An aspartate on a loop of MraZ, a transcriptional regulator from Pseudoalteromonas translucida, lies at the center of this binding site. The starting nanobody meets it with a phenyl ring, a tyrosine hydrogen bond and an arginine salt bridge, while its three binding loops (CDR1 to CDR3) spread over the neighboring loops and helices.

Target sequence: MFRGASSLSLDDKGRFAVPTKYRDDLLSEDQGTVICTVALNEPCLWLYPLAQWQEIESRLAKISNMNPRARRMQRMLLGNATEYQLDKNGRILLAPSLRAHADLGKKIMLVGLMNKFEIWDEARWHQQMRQDTELERLGDFEPHPDLDNFTL

Starting nanobody: QVQLVETGGGLVQPGGSLRLSCTASGFNFGGGFRYWVRQAPGKGLEWLSEINVYNDWTSYADSVKGRFTISRDNAKNTLYLQMNSLQPDDTAVYFCAKRQYDADADDGLKYYWGQGTQVTVSS

Modelled complex:
């Protein structure tokens, strides 16, 4: 289970080093392979270890494609998915299109969320944290019919 | 060369509506975010709204939430701002903007701006 937020820097080519605390798991369980795609409803990227991504793909394959919303979700997640191999220094080179999607600057935030990571621009992450804290304080929640099934 | 051109500004009575357009050209990727910003006479820039062109995630400043709607048409490379219930204090020059990674920029992001379009709400 991944947790916590790590402030990282992108180099001039768009590489970042995965924190050492995650590398052993990624190398042993996933052969150093991760999948990056766009978040469905957040201004960030999602980064999955290969095994977790394969579970997401299996669940997506079971969803009926007759539902237009389900097809849009599949297109967004699968159509933007890019596979990366950690290099010998534990780095990932993010494609320019993925960096542009989330408006990533030089400082990024890698956020562990159980089965995946989120990648945020650091300034936007702090803005999002202020917004999330305000919504929780106000209690402005809408019911969702099964958020656990939609956190693919 | 990145170019952004705003249109649709003009004179409108209080309570009225306008739709602004921003047509973009000169870049290879449809990159993540587009912005609407305004500058009222004698004031600084005010960020109004943003949209992610891939997933339609949007955000609005409190001053325009509920009255303004950002949208886009990726096929036309065009950004829109629907402005309803306009009031005299909405009078400003309205700009669209885009950010793009630039290694030489302080935070790694460089803004590109249009020339702006004047919106005047007469009292």
């Amino acid at each position: 289970m991944f947790r916590g937020a790590s402030s990282l820097s992108l180099d001039d080519k768009g590489r970042f080093a995965v924190p050492t605390k995650y590398r052993d798991d990624l190398l042993s369980e996933d052969q150093g392979t991760v999948i990056c795609t766009v978040a469905l409803n957040e201004p960030c990227l999602w980064l999955y270890p290969l095994a977790q991504w394969q579970e997401i793909e299996s669940r997506l394959a079971k969803i009926s494609n007759m539902n237009p919303r389900a097809r849009r979700m599949q297109r967004m997640l699968l159509g933007n998915a890019t596979e990366y191999q950690l290099d010998k220094n534990g780095r990932i080179l993010l494609a320019p299109s993925l960096r542009a999607h989330a408006d990533l600057g030089k400082k990024i935030m890698l956020v562990g969320l159980m089965n995946k990571f989120e990648i945020w621009d650091e300034a936007r992450w702090h803005q999002q944290m202020r917004q999330d804290t305000e919504l929780e304080r106000l209690g402005d929640f809408e019911p969702h019919p099964d958020l656990d099934n939609f956190t693919l | 060369q990145v170019q952004l051109v705003e249109t649709g500004g003009g004179l409108v009575q209080p309570g009225g509506s306008l739709r602004l357009s921003c047509t973009a050209s000169g870049f290879n990727f449809g990159g993540g975010f587009r912005y609407w910003v305004r500058q009222a006479p004698g004031k600084g820039l005010e960020w109004l709204s943003e949209i992610n062109v891939y997933n339609d995630w949007t955000s609005y400043a409190d001053s325009v939430k509920g009255r303004f709607t950002i949208s886009r048409d990726n096929a036309k490379n065009t950004l829109y701002l629907q402005m309803n219930s306009l009031q005299p204090d909405d009078t400003a020059v309205y700009f669209c903007a885009k950010r793009q990674y630039d290694a030489d920029a302080d935070d790694g992001l460089k803004y590109y701006w249009g020339q702006g379009t004047q919106v005047t709400v007469s009292s």

The aspartate is target Asp103. Numbering is sequential along each chain and follows no antibody scheme. All structures and changes in binding described here are computed, and none has been checked by experiment. Each variant is compared with the baseline, the best design up to that point.

## Variant 1: F33Y

F33Y, in CDR1, underperforms in silico. Binder Phe33 rests against target Pro43, Ala102, Asp103 and Arg124, whereas the tyrosine variant cannot be placed reliably. The only addition is a hydroxyl, which may be hard to accommodate here.

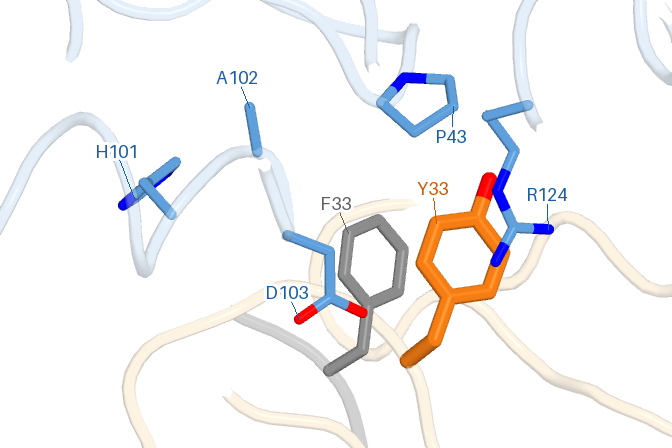
F33Y near target Pro43, Ala102, Asp103 and Arg124, with the old side chain gray, the new one orange and target residues blue. Here and below, any dashes link polar atoms that lie close in one sampled model; some don't hold up in repeat predictions, and the text doesn't count them.

## Variant 2: W57H

With W57H, in CDR2, predicted binding is weaker. Binder Trp57 lies against target Glu42 and Pro43, and proline is a common partner for aromatic rings. The smaller, more polar histidine probably covers this loop less well, although the variant has no dependable pose to show it.

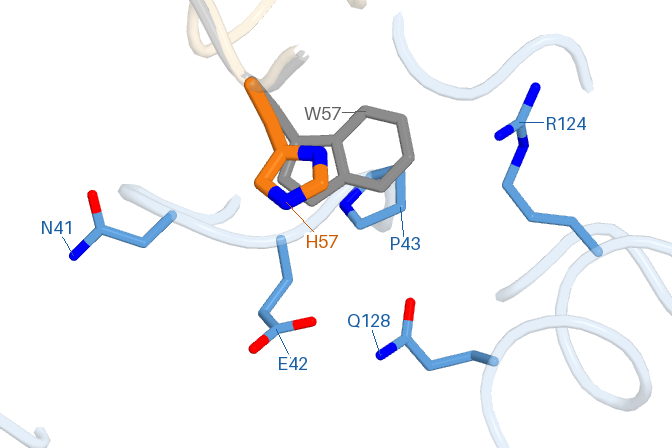
W57H, overlaid on the baseline pose, near target Glu42 and Pro43.

## Variant 3: Y101W

Y101W, in CDR3, is computed to be favorable. Binder Tyr101 contacts only target Gly105, while tryptophan also reaches Leu10, Asp12 and Lys106. The larger ring system plausibly helps by spanning two target loops. The edit is carried forward.

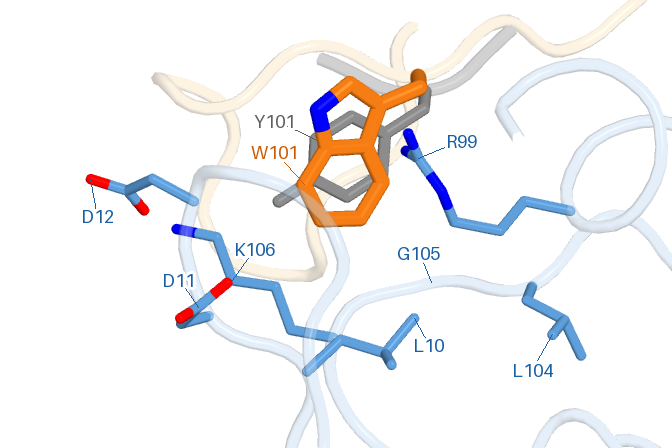
Y101W near target Leu10, Asp12, Gly105 and Lys106.

## Variant 4: R99K and W101Y

R99K and W101Y, both in CDR3, are together predicted to be harmless, with no clear gain. Binder Arg99 forms a salt bridge with target Asp103, which lysine only grazes. Tyr101 retreats to target Gly105, and binder Ala103 loses its contact with target Asp12. These losses do not explain the level result. The baseline keeps Arg99 and Trp101.

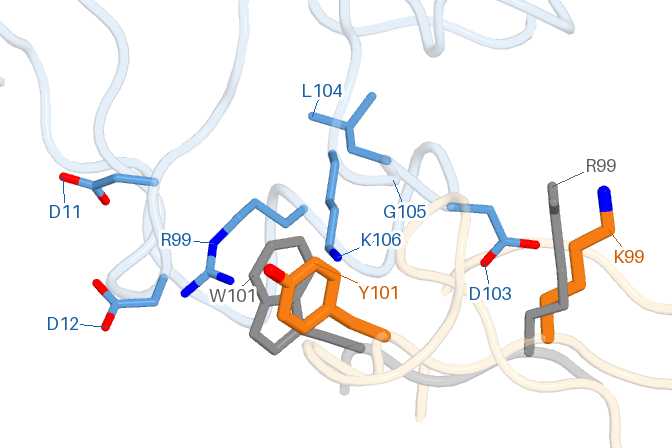
R99K and W101Y near target Asp12, Asp103, Gly105 and Lys106.

## Variant 5: Y35E and R99K

Y35E in CDR1, combined with R99K, underperforms by a wide margin in silico. In the baseline, binder Tyr35 hydrogen-bonds to target Asp103 and Arg124, and binder Arg99 pairs with the same aspartate. No reliable pose emerges for the variant. A glutamate near Asp103 may be repelled, but neither edit is tested alone.

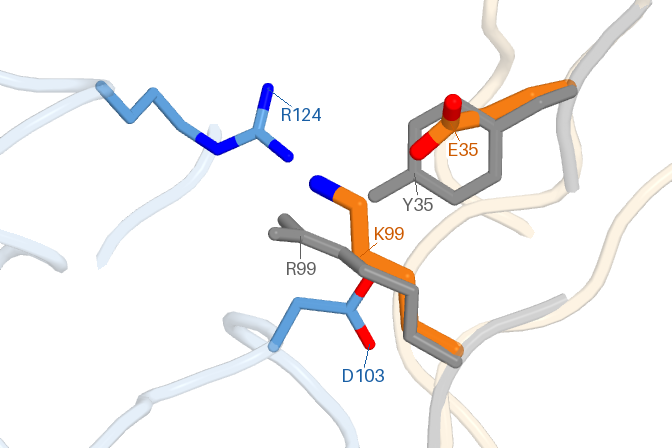
Y35E and R99K, overlaid on the baseline pose, near target Asp103 and Arg124.

## Variant 6: W57I

Predicted binding is much weaker with W57I. Isoleucine is hydrophobic but lacks the flat face that tryptophan presents to target Glu42 and Pro43, and the variant's placement is uncertain. Hydrophobicity alone appears insufficient here.

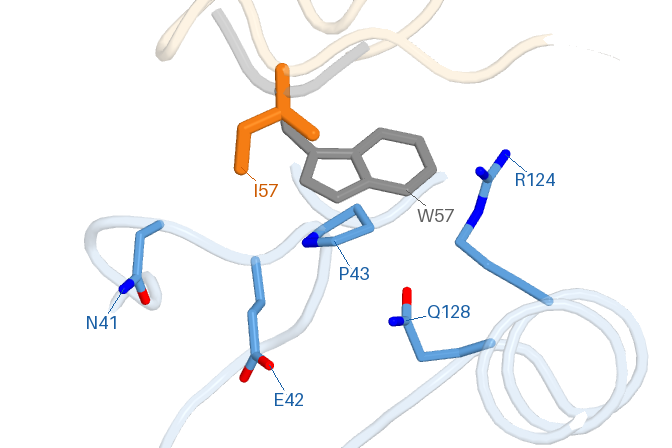
W57I near target Asn41, Glu42 and Pro43.

## Variant 7: Y35F

Y35F is predicted to be harmful. Without its hydroxyl, the ring loses the hydrogen bonds to target Asp103 and Arg124 and scarcely reaches the aspartate. A new hydrogen bond from the backbone of binder Gly32 to Asp103 apparently fails to compensate. This edit isolates the hydroxyl as a useful part of Tyr35.

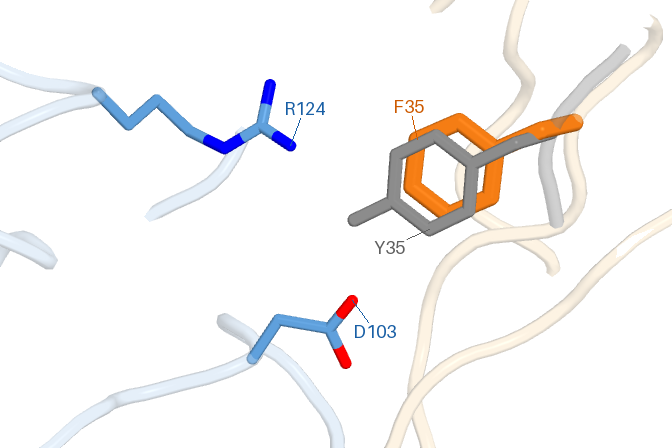
Y35F near target Asp103 and Arg124.

## Variant 8: F33P and S59A

F33P with the CDR2 edit S59A is computed to be highly unfavorable. Proline removes the aromatic ring lying against target Pro43 and Ala102 and constrains the CDR1 backbone, while binder Ser59 only brushes target Gln127 and Gln131. F33P is thus the likelier cause, but the edits are not separated and the variant has no trustworthy pose.

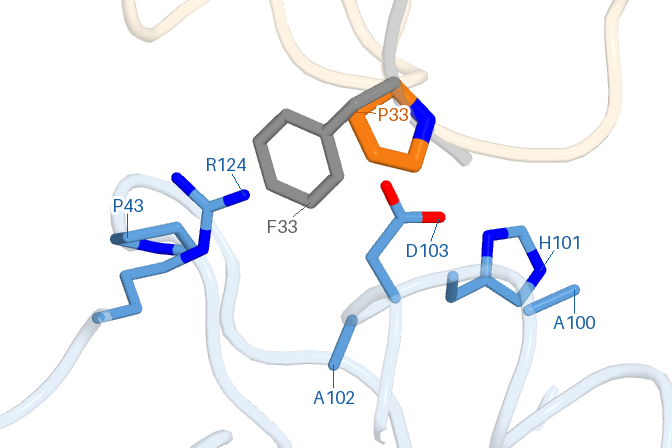
F33P, overlaid on the baseline pose, near target Pro43, Ala102, Asp103 and Arg124.

## Variant 9: W57F

W57F underperforms the baseline in silico. Phenylalanine keeps contact with target Glu42 and Pro43 and adds Asn41. However, hydrogen bonds are lost from binder Tyr35 to target Arg124 and from binder Asn55 to the backbone of target Glu42. The larger tryptophan may hold the interface in a position that suits these neighbors.

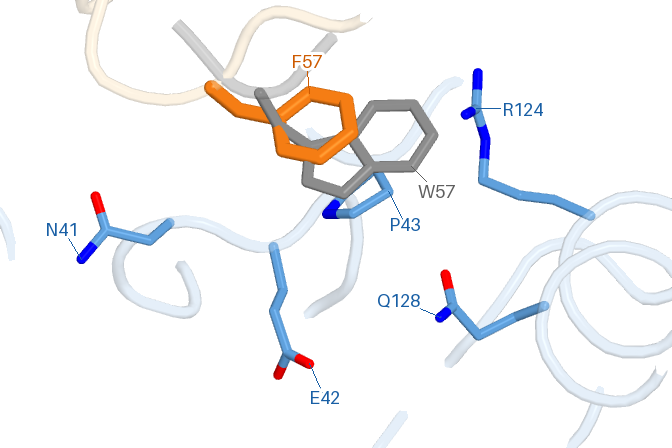
W57F near target Asn41, Glu42, Pro43 and Arg124.

## Variant 10: G108D

G108D, in CDR3, is predicted to be very harmful. Binder Gly108 makes only glancing contact with target Lys106, and although an aspartate might in principle pair with that lysine, the variant finds no convincing pose. The loop may need glycine's small size or backbone freedom.

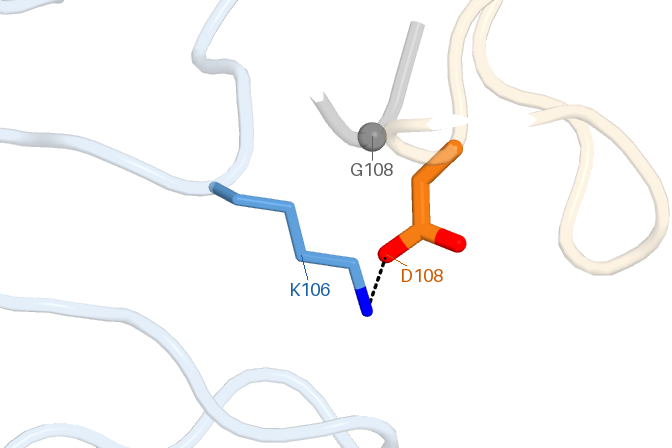
G108D near target Lys106.

## Variant 11: G31Y and Y54L

G31Y in CDR1 and Y54L in CDR2 together outperform the baseline in silico. Binder Gly31 hardly meets target Ala100, whereas Tyr31 lies against Ser97 and Ala100 and hydrogen-bonds to Asn80. Binder Tyr54 supplies a hydrogen bond to Asn80 in the baseline, along with contacts to target Met76 and His101. Leu54 keeps His101 and gains the nonpolar target Val38.

Asn80 thus changes partners while CDR1 covers more helical surface. The edits may be complementary, and neither can take the credit alone. Both are carried forward alongside Y101W.

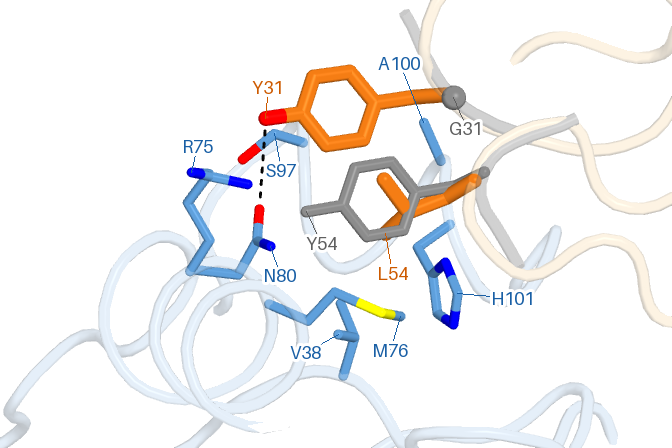
G31Y and Y54L near target Val38, Met76, Asn80, Ser97, Ala100 and His101.

## Variant 12: F33Y

On the new baseline, F33Y makes predicted binding much weaker. Tyrosine retains the phenylalanine's contacts with target Pro43, Ala102, Asp103 and Arg124 and adds His101. Binder Asn52 also gains a hydrogen bond to His101, and binder Trp57 regains contact with target Glu42. These gains do not explain the result. A cost of burying the hydroxyl would fit both this variant and variant 1.

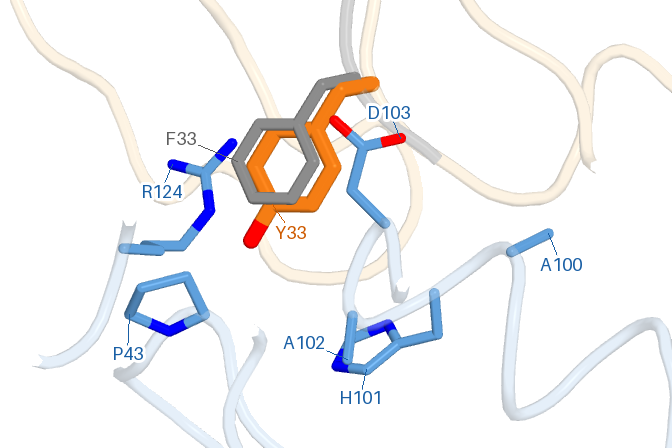
F33Y near target Pro43, His101, Ala102, Asp103 and Arg124.

## Variant 13: G108H and L109D

The adjacent CDR3 edits G108H and L109D are computed to be strongly unfavorable. Binder Leu109 covers target Asp103, Leu104 and Gly105, while aspartate makes no lasting contact. Position 108 exchanges a faint touch on target Lys106 for one on target Arg99.

Elsewhere, binder Arg99 gains a hydrogen bond to the Asp103 backbone and escapes the like charge of target Arg124, and binder Trp101 gains target Arg99 and Ala100. Against this, binder Tyr31 and Tyr35 lose their hydrogen bonds to target Asn80 and Arg124, respectively. Lost packing and a shifted interface probably outweigh the gains, though each edit's share is unknown.

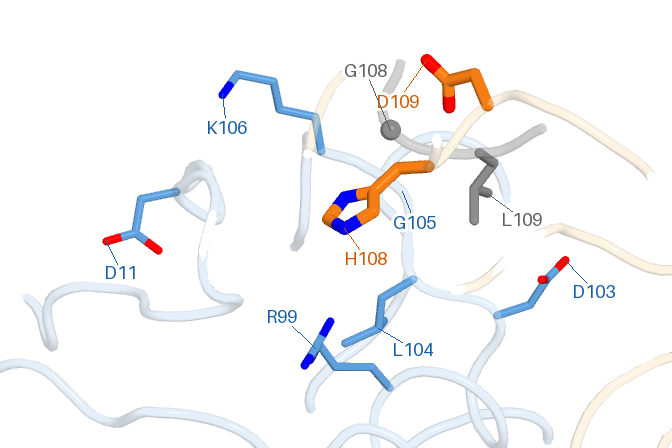
G108H and L109D near target Arg99, Asp103, Leu104, Gly105 and Lys106.

## Variant 14: E50Y and W101Y

E50Y in CDR2, paired with W101Y, greatly underperforms in silico. The edits remove the salt bridge from binder Glu50 to target Arg124 and shrink the ring that reaches target Leu10 and Asp12. The resulting complex cannot be modelled with confidence. Since W101Y is tolerated in variant 4, the lost charge pair is the stronger suspect, though it is not isolated.

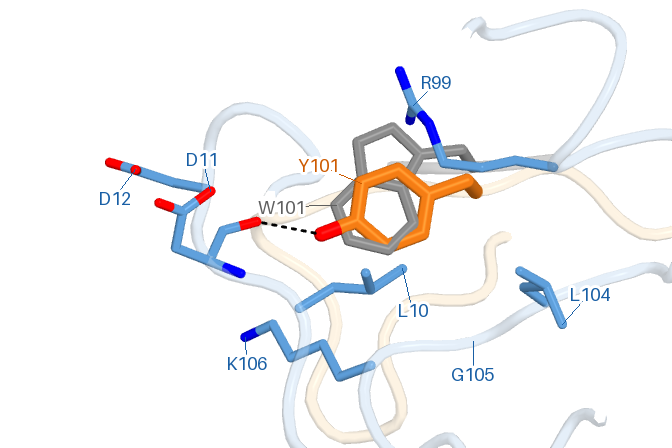
W101Y near target Leu10, Asp12, Gly105 and Lys106.

## Variant 15: F33R and R99K

With F33R and R99K, predicted binding is far weaker. The edits replace both the ring and the arginine that meet target Asp103, leaving no credible pose. Arginine at position 33 would bring positive charge near target Arg124, which may matter more than R99K, an edit tolerated in variant 4.

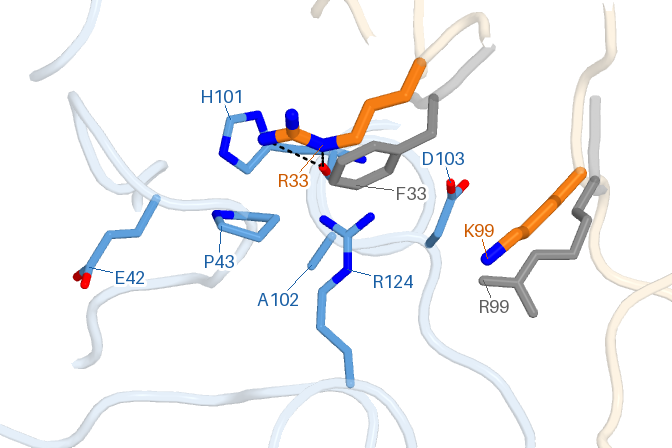
F33R and R99K near target Pro43, Ala102, Asp103 and Arg124.

## The resulting design

The best design is variant 11, which carries G31Y, Y54L and Y101W. Its predicted binding is much stronger than that of the starting nanobody, and its interface is modelled with moderate confidence.

Final sequence: QVQLVETGGGLVQPGGSLRLSCTASGFNFGYGFRYWVRQAPGKGLEWLSEINVLNDWTSYADSVKGRFTISRDNAKNTLYLQMNSLQPDDTAVYFCAKRQWDADADDGLKYYWGQGTQVTVSS

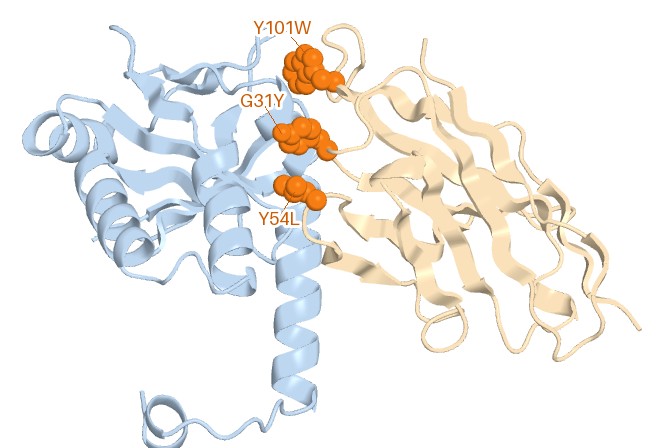
The whole final complex, with the target pale blue, the binder pale orange and side chains that differ from the start as orange spheres.

## What the site favors

At the center, the predictions favor phenylalanine at binder position 33, a tyrosine at 35 to hydrogen-bond with target Asp103 and Arg124, and tryptophan at 57 against target Pro43. Binder Glu50 and Arg99 supply opposite charges for target Arg124 and Asp103, although neither is tested alone and lysine at 99 is tolerated in one pairing.

At the edges, they favor tryptophan at 101 to span two target loops, and Tyr31 together with Leu54 to engage target Asn80, Ala100 and Val38. They also support retaining binder Gly108 and Leu109, next to the CDR3 backbone that hydrogen-bonds to target Lys106.

The predictions argue against adding a hydroxyl at 33 or removing one at 35, a smaller side chain at 57, and aspartate at 108. On the less direct evidence of paired edits, they also disfavor proline or arginine at 33, an acid at 35 or 109, histidine at 108 and tyrosine at 50.